The target is a 4-hydroxy-4-methyl-2-oxoglutarate aldolase from Burkholderiales: MTFATADISDDDPDASRWCDAGLLDFGQRRTFWGQAVTLRVRDDHRAGIPICLEPGHGKVLVIDGHGSRGIALFGGTMASIAVRNGWAGAIVFGAIRDAREMATCELGVKALCTTPRSATVAAPFARDIAVRFGGVTFEPGDWVYADADGILVRDTEYRPAPFVYPG

The starting design is an 83-residue minibinder: GLRPIRLTELPDEVFAKQLKAAAEVKNEPNGAEKSEEAQRKVAAEHGREYDESDPDFPVFVKGLFKLARKGEADIVFKALAAK

The site includes two helical stretches of the target, Arg46 to Leu53 and Thr77 to Asn85, along with His45 and a largely charged patch from Arg97 to Glu106. Every structure and change in binding here comes from computation, not from the lab. Each design edits the incumbent, the best binder so far, and is compared with it.

## Design 1

Q: Is glutamine 18 to methionine an upgrade?

A: No, it is a large predicted downgrade. The binder's Gln18, in helix 1, has no lasting contact with the target, yet the variant cannot be placed reliably. The contacts do not explain why.

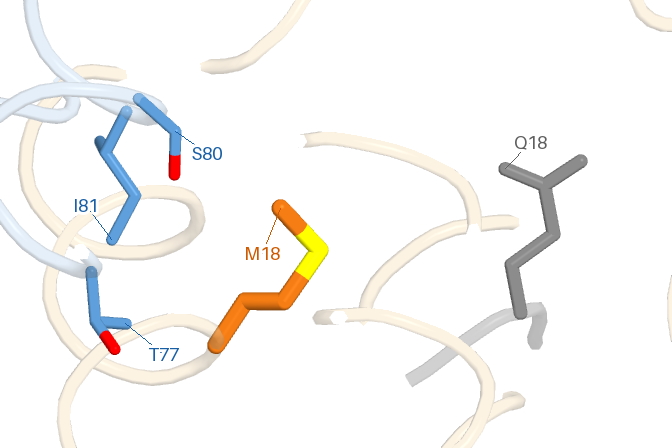
Glutamine 18 to methionine, overlaid on the incumbent's pose, with the old side chain gray, the new one orange and target Thr77, Ser80 and Ile81 blue. In every panel, a dashed line is a polar contact in that particular model; the discussion ignores those that don't recur across predictions.

## Design 2

Q: True or false: phenylalanine 15 to histidine, with leucine 67 to tyrosine, strengthens binding.

A: False; predicted binding gets much weaker. Phe15 in helix 1 rests against target Arg84, and Leu67 in helix 3 against target Thr77. The variant has no dependable pose, perhaps because both edits put polar groups where nonpolar side chains fit.

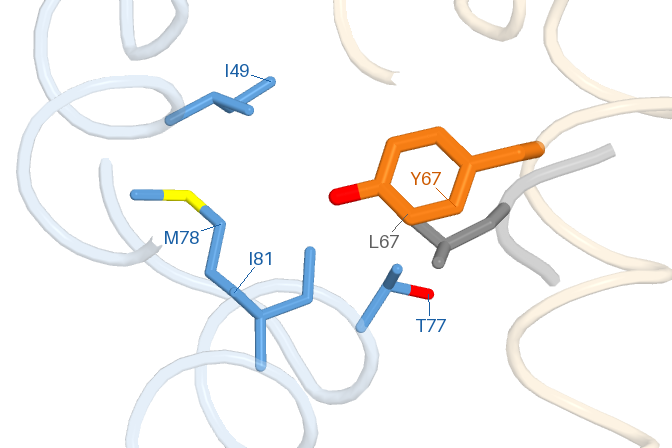
Leucine 67 to tyrosine, with target Ile49, Thr77, Met78 and Ile81.

## Design 3

Q: Is binding lower or higher after leucine 10 to phenylalanine and arginine 69 to leucine?

A: Much lower, as modelled, with no settled pose. Leu10, in a loop, hydrogen-bonds through its backbone to target Arg84, and a bulkier side chain might shift that loop. Removing helix 3's Arg69 from beside target Arg97 should ease repulsion, but no benefit shows in this pairing.

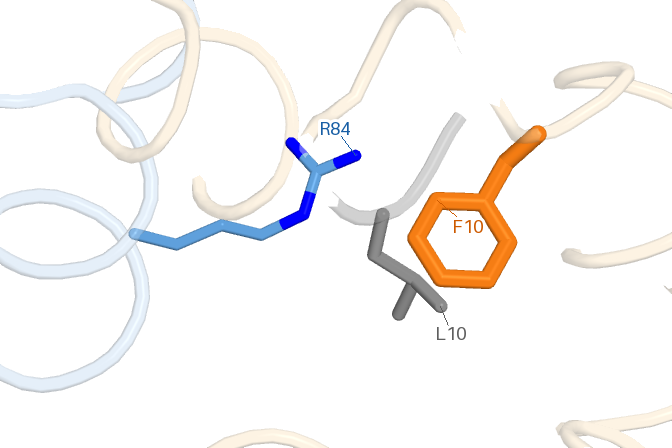
Leucine 10 to phenylalanine, overlaid on the incumbent's pose near target Arg84.

## Design 4

Q: Is the variant with leucine 10 to tyrosine and glutamate 72 to asparagine predicted to bind more strongly?

A: No, it appears to bind more weakly, and its placement is uncertain. Glu72 in helix 4 hydrogen-bonds to target His45 and lies against Ile49. The shorter asparagine may not reach, though the loop edit could equally be responsible.

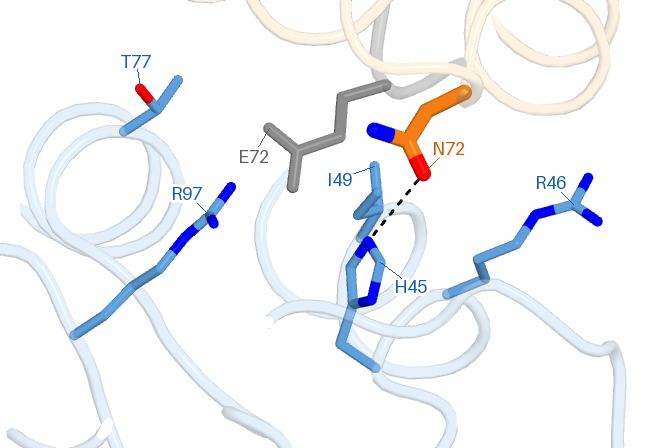
Glutamate 72 to asparagine, with target His45, Arg46, Ile49, Thr77 and Arg97.

## Design 5

Q: How should proline 11 to arginine rank against the incumbent?

A: Below it in predicted binding. Pro11 only grazes target Arg84, but the variant finds no reliable pose. Arginine may loosen a loop that proline stiffens, or repel Arg84.

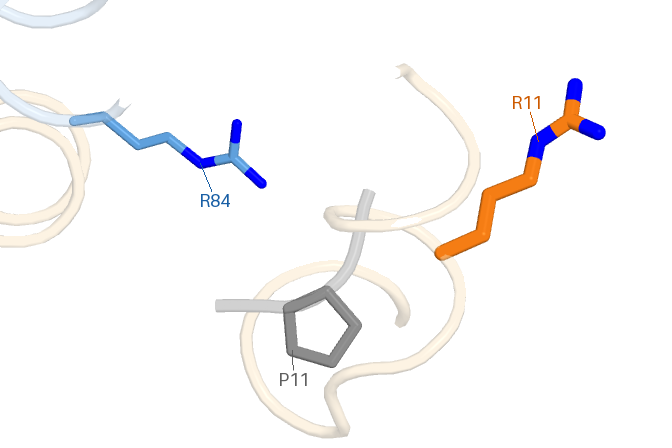
Proline 11 to arginine, overlaid on the incumbent's pose near target Arg84.

## Design 6

Q: Is leucine 10 to aspartate, with alanine 79 to phenylalanine, a gain or a loss?

A: A large predicted loss. Aspartate might seem a natural partner for target Arg84, yet no convincing complex forms. Ala79 in helix 4 sits against target Pro50, where a ring may lack room, but either edit could be the cause.

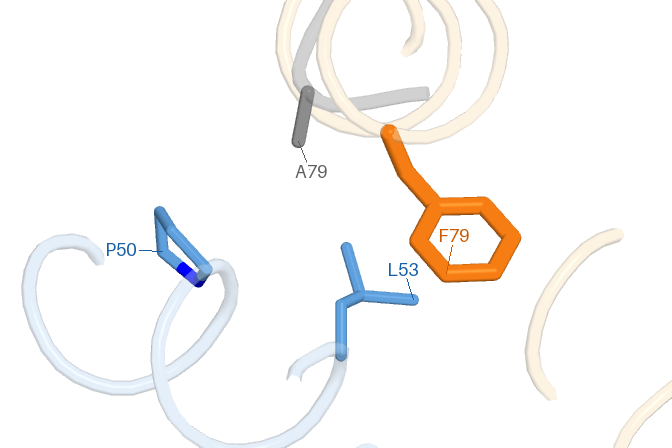
Alanine 79 to phenylalanine, with target Pro50 and Leu53.

## Design 7

Q: Is proline 55 to asparagine, with arginine 69 to phenylalanine, an upgrade?

A: Yes, a large predicted upgrade, and it becomes the incumbent. Loop residue 55 merely trades a glancing touch on target Glu106 for one on Thr104. Phe69 has no steady target contact, but the positive charge that Arg69 held near target Arg97 is gone.

Elsewhere, binder Val59 now meets target Gly76, Lys62 takes over from Lys66 in the salt bridge to target Glu101, and Lys70 approaches Arg97. Charge relief and a reseated helix 3 may both help, though neither edit is tested alone.

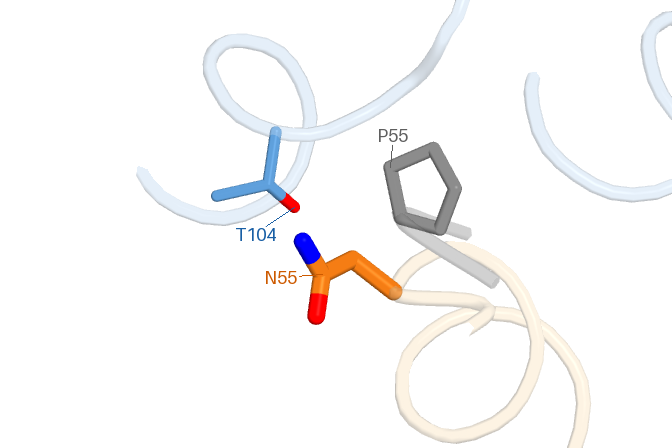
Proline 55 to asparagine near target Thr104, with the old binder overlaid on the new pose.

## Design 8

Q: True or false: leucine 67 to lysine, with glutamate 72 to leucine, strengthens binding.

A: False; predicted binding falls sharply and the pose becomes unreliable. Lysine brings charge to the spot where Leu67 meets target Thr77. Leucine cannot reproduce the hydrogen bond to target His45 from Glu72, which in the incumbent also lies against Arg46.

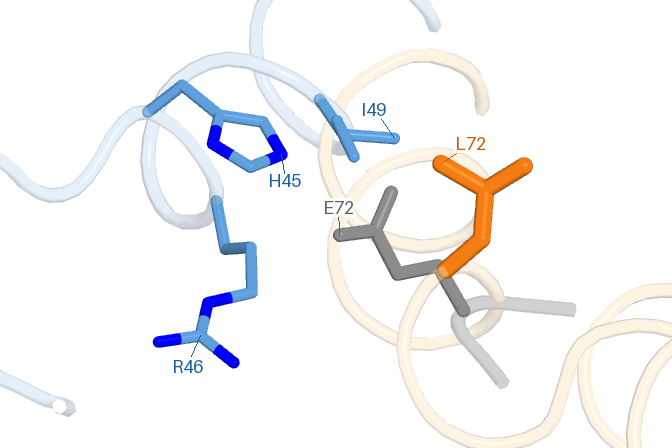
Glutamate 72 to leucine, overlaid on the incumbent's pose near target His45, Arg46 and Ile49.

## Design 9

Q: Is binding lower or higher after aspartate 56 to asparagine?

A: Higher, by prediction, and the edit is kept. Like Asp56, Asn56 in helix 3 touches target Val83 and hydrogen-bonds to the backbone of Glu106, but it also packs against that glutamate. A neutral amide of similar shape probably sits more comfortably beside an acid.

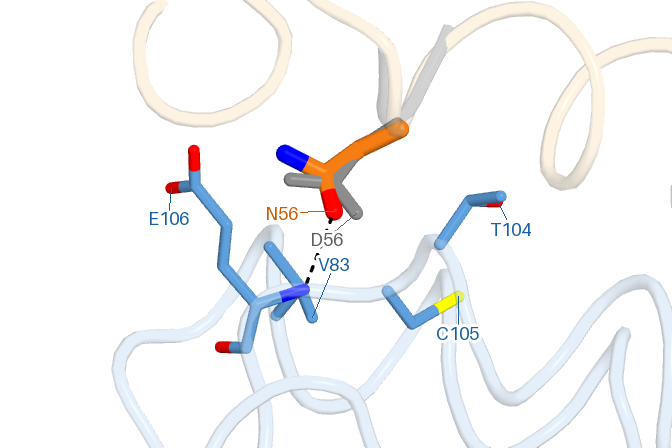
Aspartate 56 to asparagine, with target Val83, Thr104, Cys105 and Glu106.

## Design 10

Q: Is the variant with threonine 8 to arginine and glutamate 72 to glutamine predicted to bind more strongly?

A: No, it appears to bind far more weakly. The binder adopts another pose, where neither new residue holds on to the target. Loop residue Thr8 lies against target Arg84, which could repel an arginine, while Glu72's charge may suit target His45 and Arg46 better than an amide does.

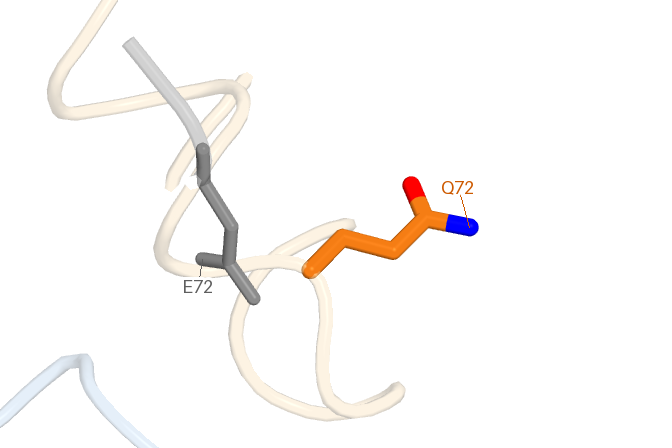
Glutamate 72 to glutamine, with the old binder overlaid on the new pose and no target residue near enough to draw.

## Design 11

Q: How should leucine 10 to methionine, with phenylalanine 60 to tryptophan, rank against the incumbent?

A: Far below it in predicted binding, with no trustworthy pose. Phe60 in helix 3 lies against target Ser80, and tryptophan may be too large there. Methionine could also unsettle the loop that bonds to Arg84.

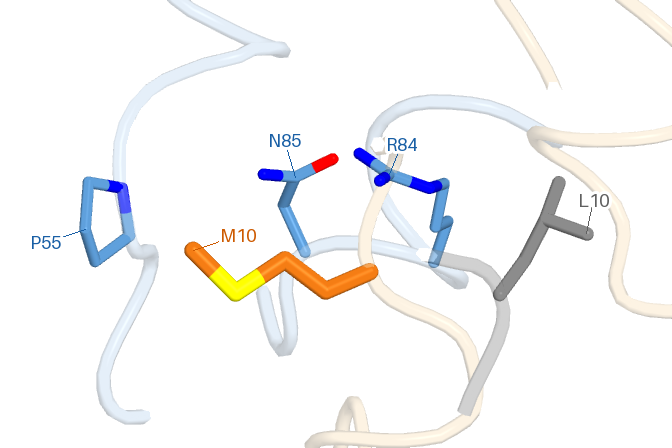
Leucine 10 to methionine, overlaid on the incumbent's pose near target Pro55, Arg84 and Asn85.

## Design 12

Q: Is phenylalanine 60 to tyrosine, with lysine 66 to asparagine, a gain or a loss?

A: A predicted loss. Tyr60 only brushes target Ser80, where Phe60 packs. In helix 3, Asn66 gains a hydrogen bond to target Thr77 and drops the like-charge pairing with Arg97, but forfeits Lys66's salt bridge to Asp98. The lost contacts seem to outweigh the gains.

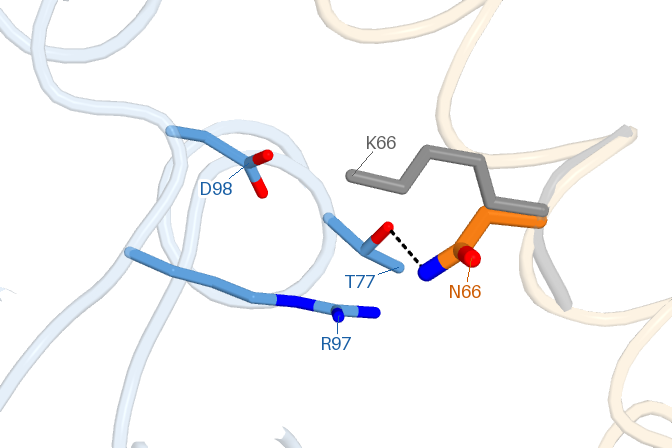
Lysine 66 to asparagine, with target Thr77, Arg97 and Asp98.

## Design 13

Q: Is leucine 7 to tyrosine, with phenylalanine 15 to leucine, an upgrade?

A: No, it is a large predicted downgrade. In the incumbent, loop residue Leu7 lies on target Ser80 and Arg84, while Phe15 spans Leu53, Ile81 and Arg84. The variant sits differently, with Tyr7 disengaged and Leu15 over target Arg46, Ala47 and Pro50. The original pair probably helps set the binder's orientation.

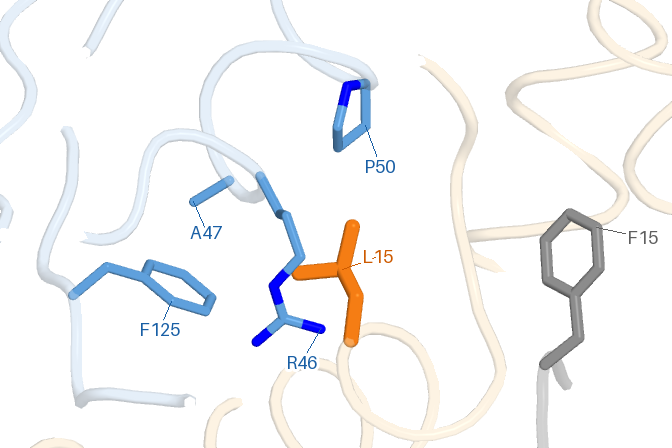
Phenylalanine 15 to leucine near target Arg46, Ala47, Pro50 and Phe125, with the old binder overlaid on the new pose.

## Design 14

Q: True or false: glutamate 72 to arginine, with valine 76 to alanine, strengthens binding.

A: False; predicted binding is much weaker, and no clear pose emerges. Arginine reverses the charge beside target His45 and Arg46, and alanine trims the helix 4 side chain that covers target Leu53. Either could be costly.

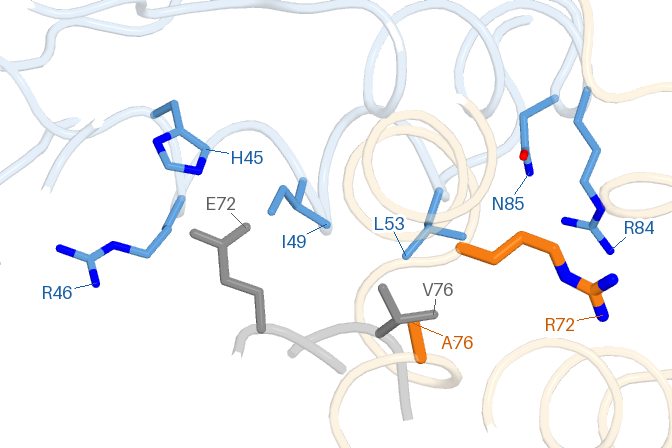
Glutamate 72 to arginine and valine 76 to alanine, overlaid on the incumbent's pose with target His45, Arg46, Ile49, Leu53, Arg84 and Asn85.

## Design 15

Q: Is binding lower or higher after lysine 83 to methionine?

A: Much lower, as computed. The binder's terminal Lys83 lies near target Arg84, so removing its charge looks helpful, yet the variant loses any reliable placement. That contact does not account for the result.

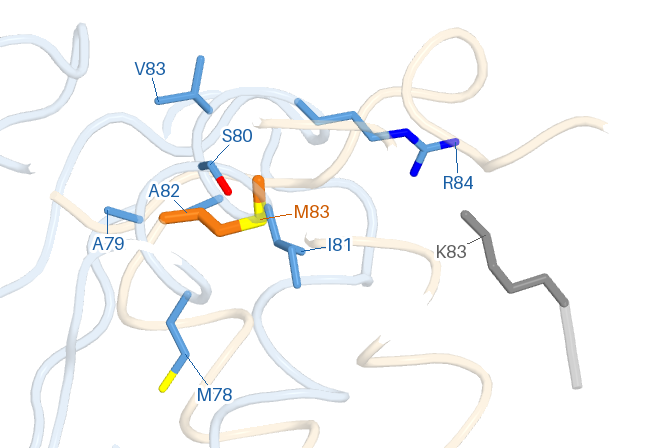
Lysine 83 to methionine, overlaid on the incumbent's pose beside target Met78 through Arg84.

## Design 16

Q: Is the variant with asparagine 55 to proline and valine 59 to isoleucine predicted to bind more strongly?

A: Yes, it appears to, and it becomes the incumbent. The restored Pro55 packs against target Glu106, where Asn55 only skims Thr104. Ile59 in helix 3 keeps valine's partners, target Gly76, Ser80, Glu101 and Cys105, and its extra carbon may fill that space better.

Binder Leu10 now also packs against Arg84, and Asn56 adds a hydrogen bond to Glu106, although Asp54 comes near that same acid. The two edits' contributions cannot be separated.

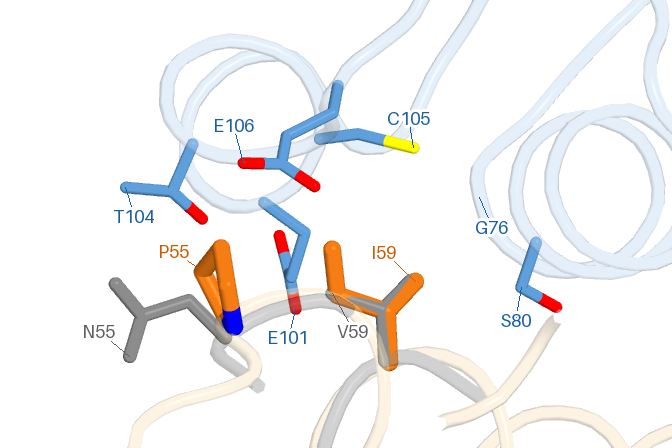
Valine 59 to isoleucine and asparagine 55 to proline, with target Gly76, Ser80, Glu101, Thr104, Cys105 and Glu106.

## What the target wants

Design 16 is the best overall, with a confidently modelled interface and predicted binding far above the start. It carries aspartate 56 to asparagine, valine 59 to isoleucine and arginine 69 to phenylalanine: GLRPIRLTELPDEVFAKQLKAAAEVKNEPNGAEKSEEAQRKVAAEHGREYDESDPNFPIFVKGLFKLAFKGEADIVFKALAAK

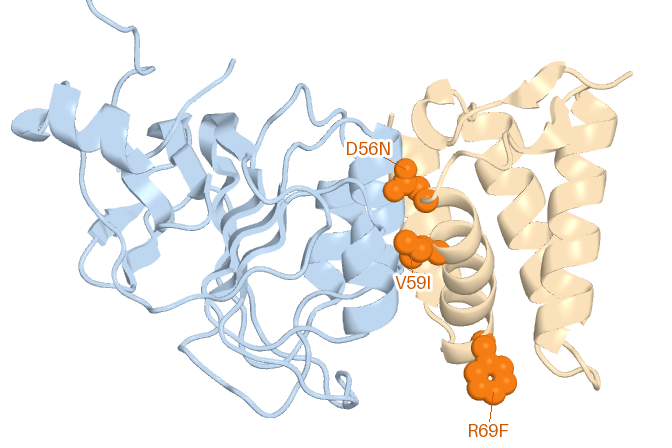
The final complex, with the target pale blue, the binder pale orange and side chains that differ from the start as orange spheres.

The predictions favor surrounding target Arg84 with the binder's nonpolar Leu7, Leu10 and Phe15, plus a salt bridge from Asp12. They favor more nonpolar packing from Ile59 and Phe60 at target Ser80, Leu67 at Thr77, and Ile75, Val76 and a small Ala79 along target Pro50 and Leu53.

Among polar contacts, they favor neutral Asn56 beside target Glu106, binder Lys62 and Lys66 facing Glu101 and Asp98, and an acidic Glu72 at His45. The best designs also have phenylalanine rather than arginine at binder position 69.

The predictions discourage replacing binder Leu10, Phe15, Phe60, Leu67 or Glu72, although every such edit comes paired with another. Single edits also argue against arginine at position 11 and methionine at 18 or 83, so a residue with little or seemingly unfavorable contact is not necessarily free to change.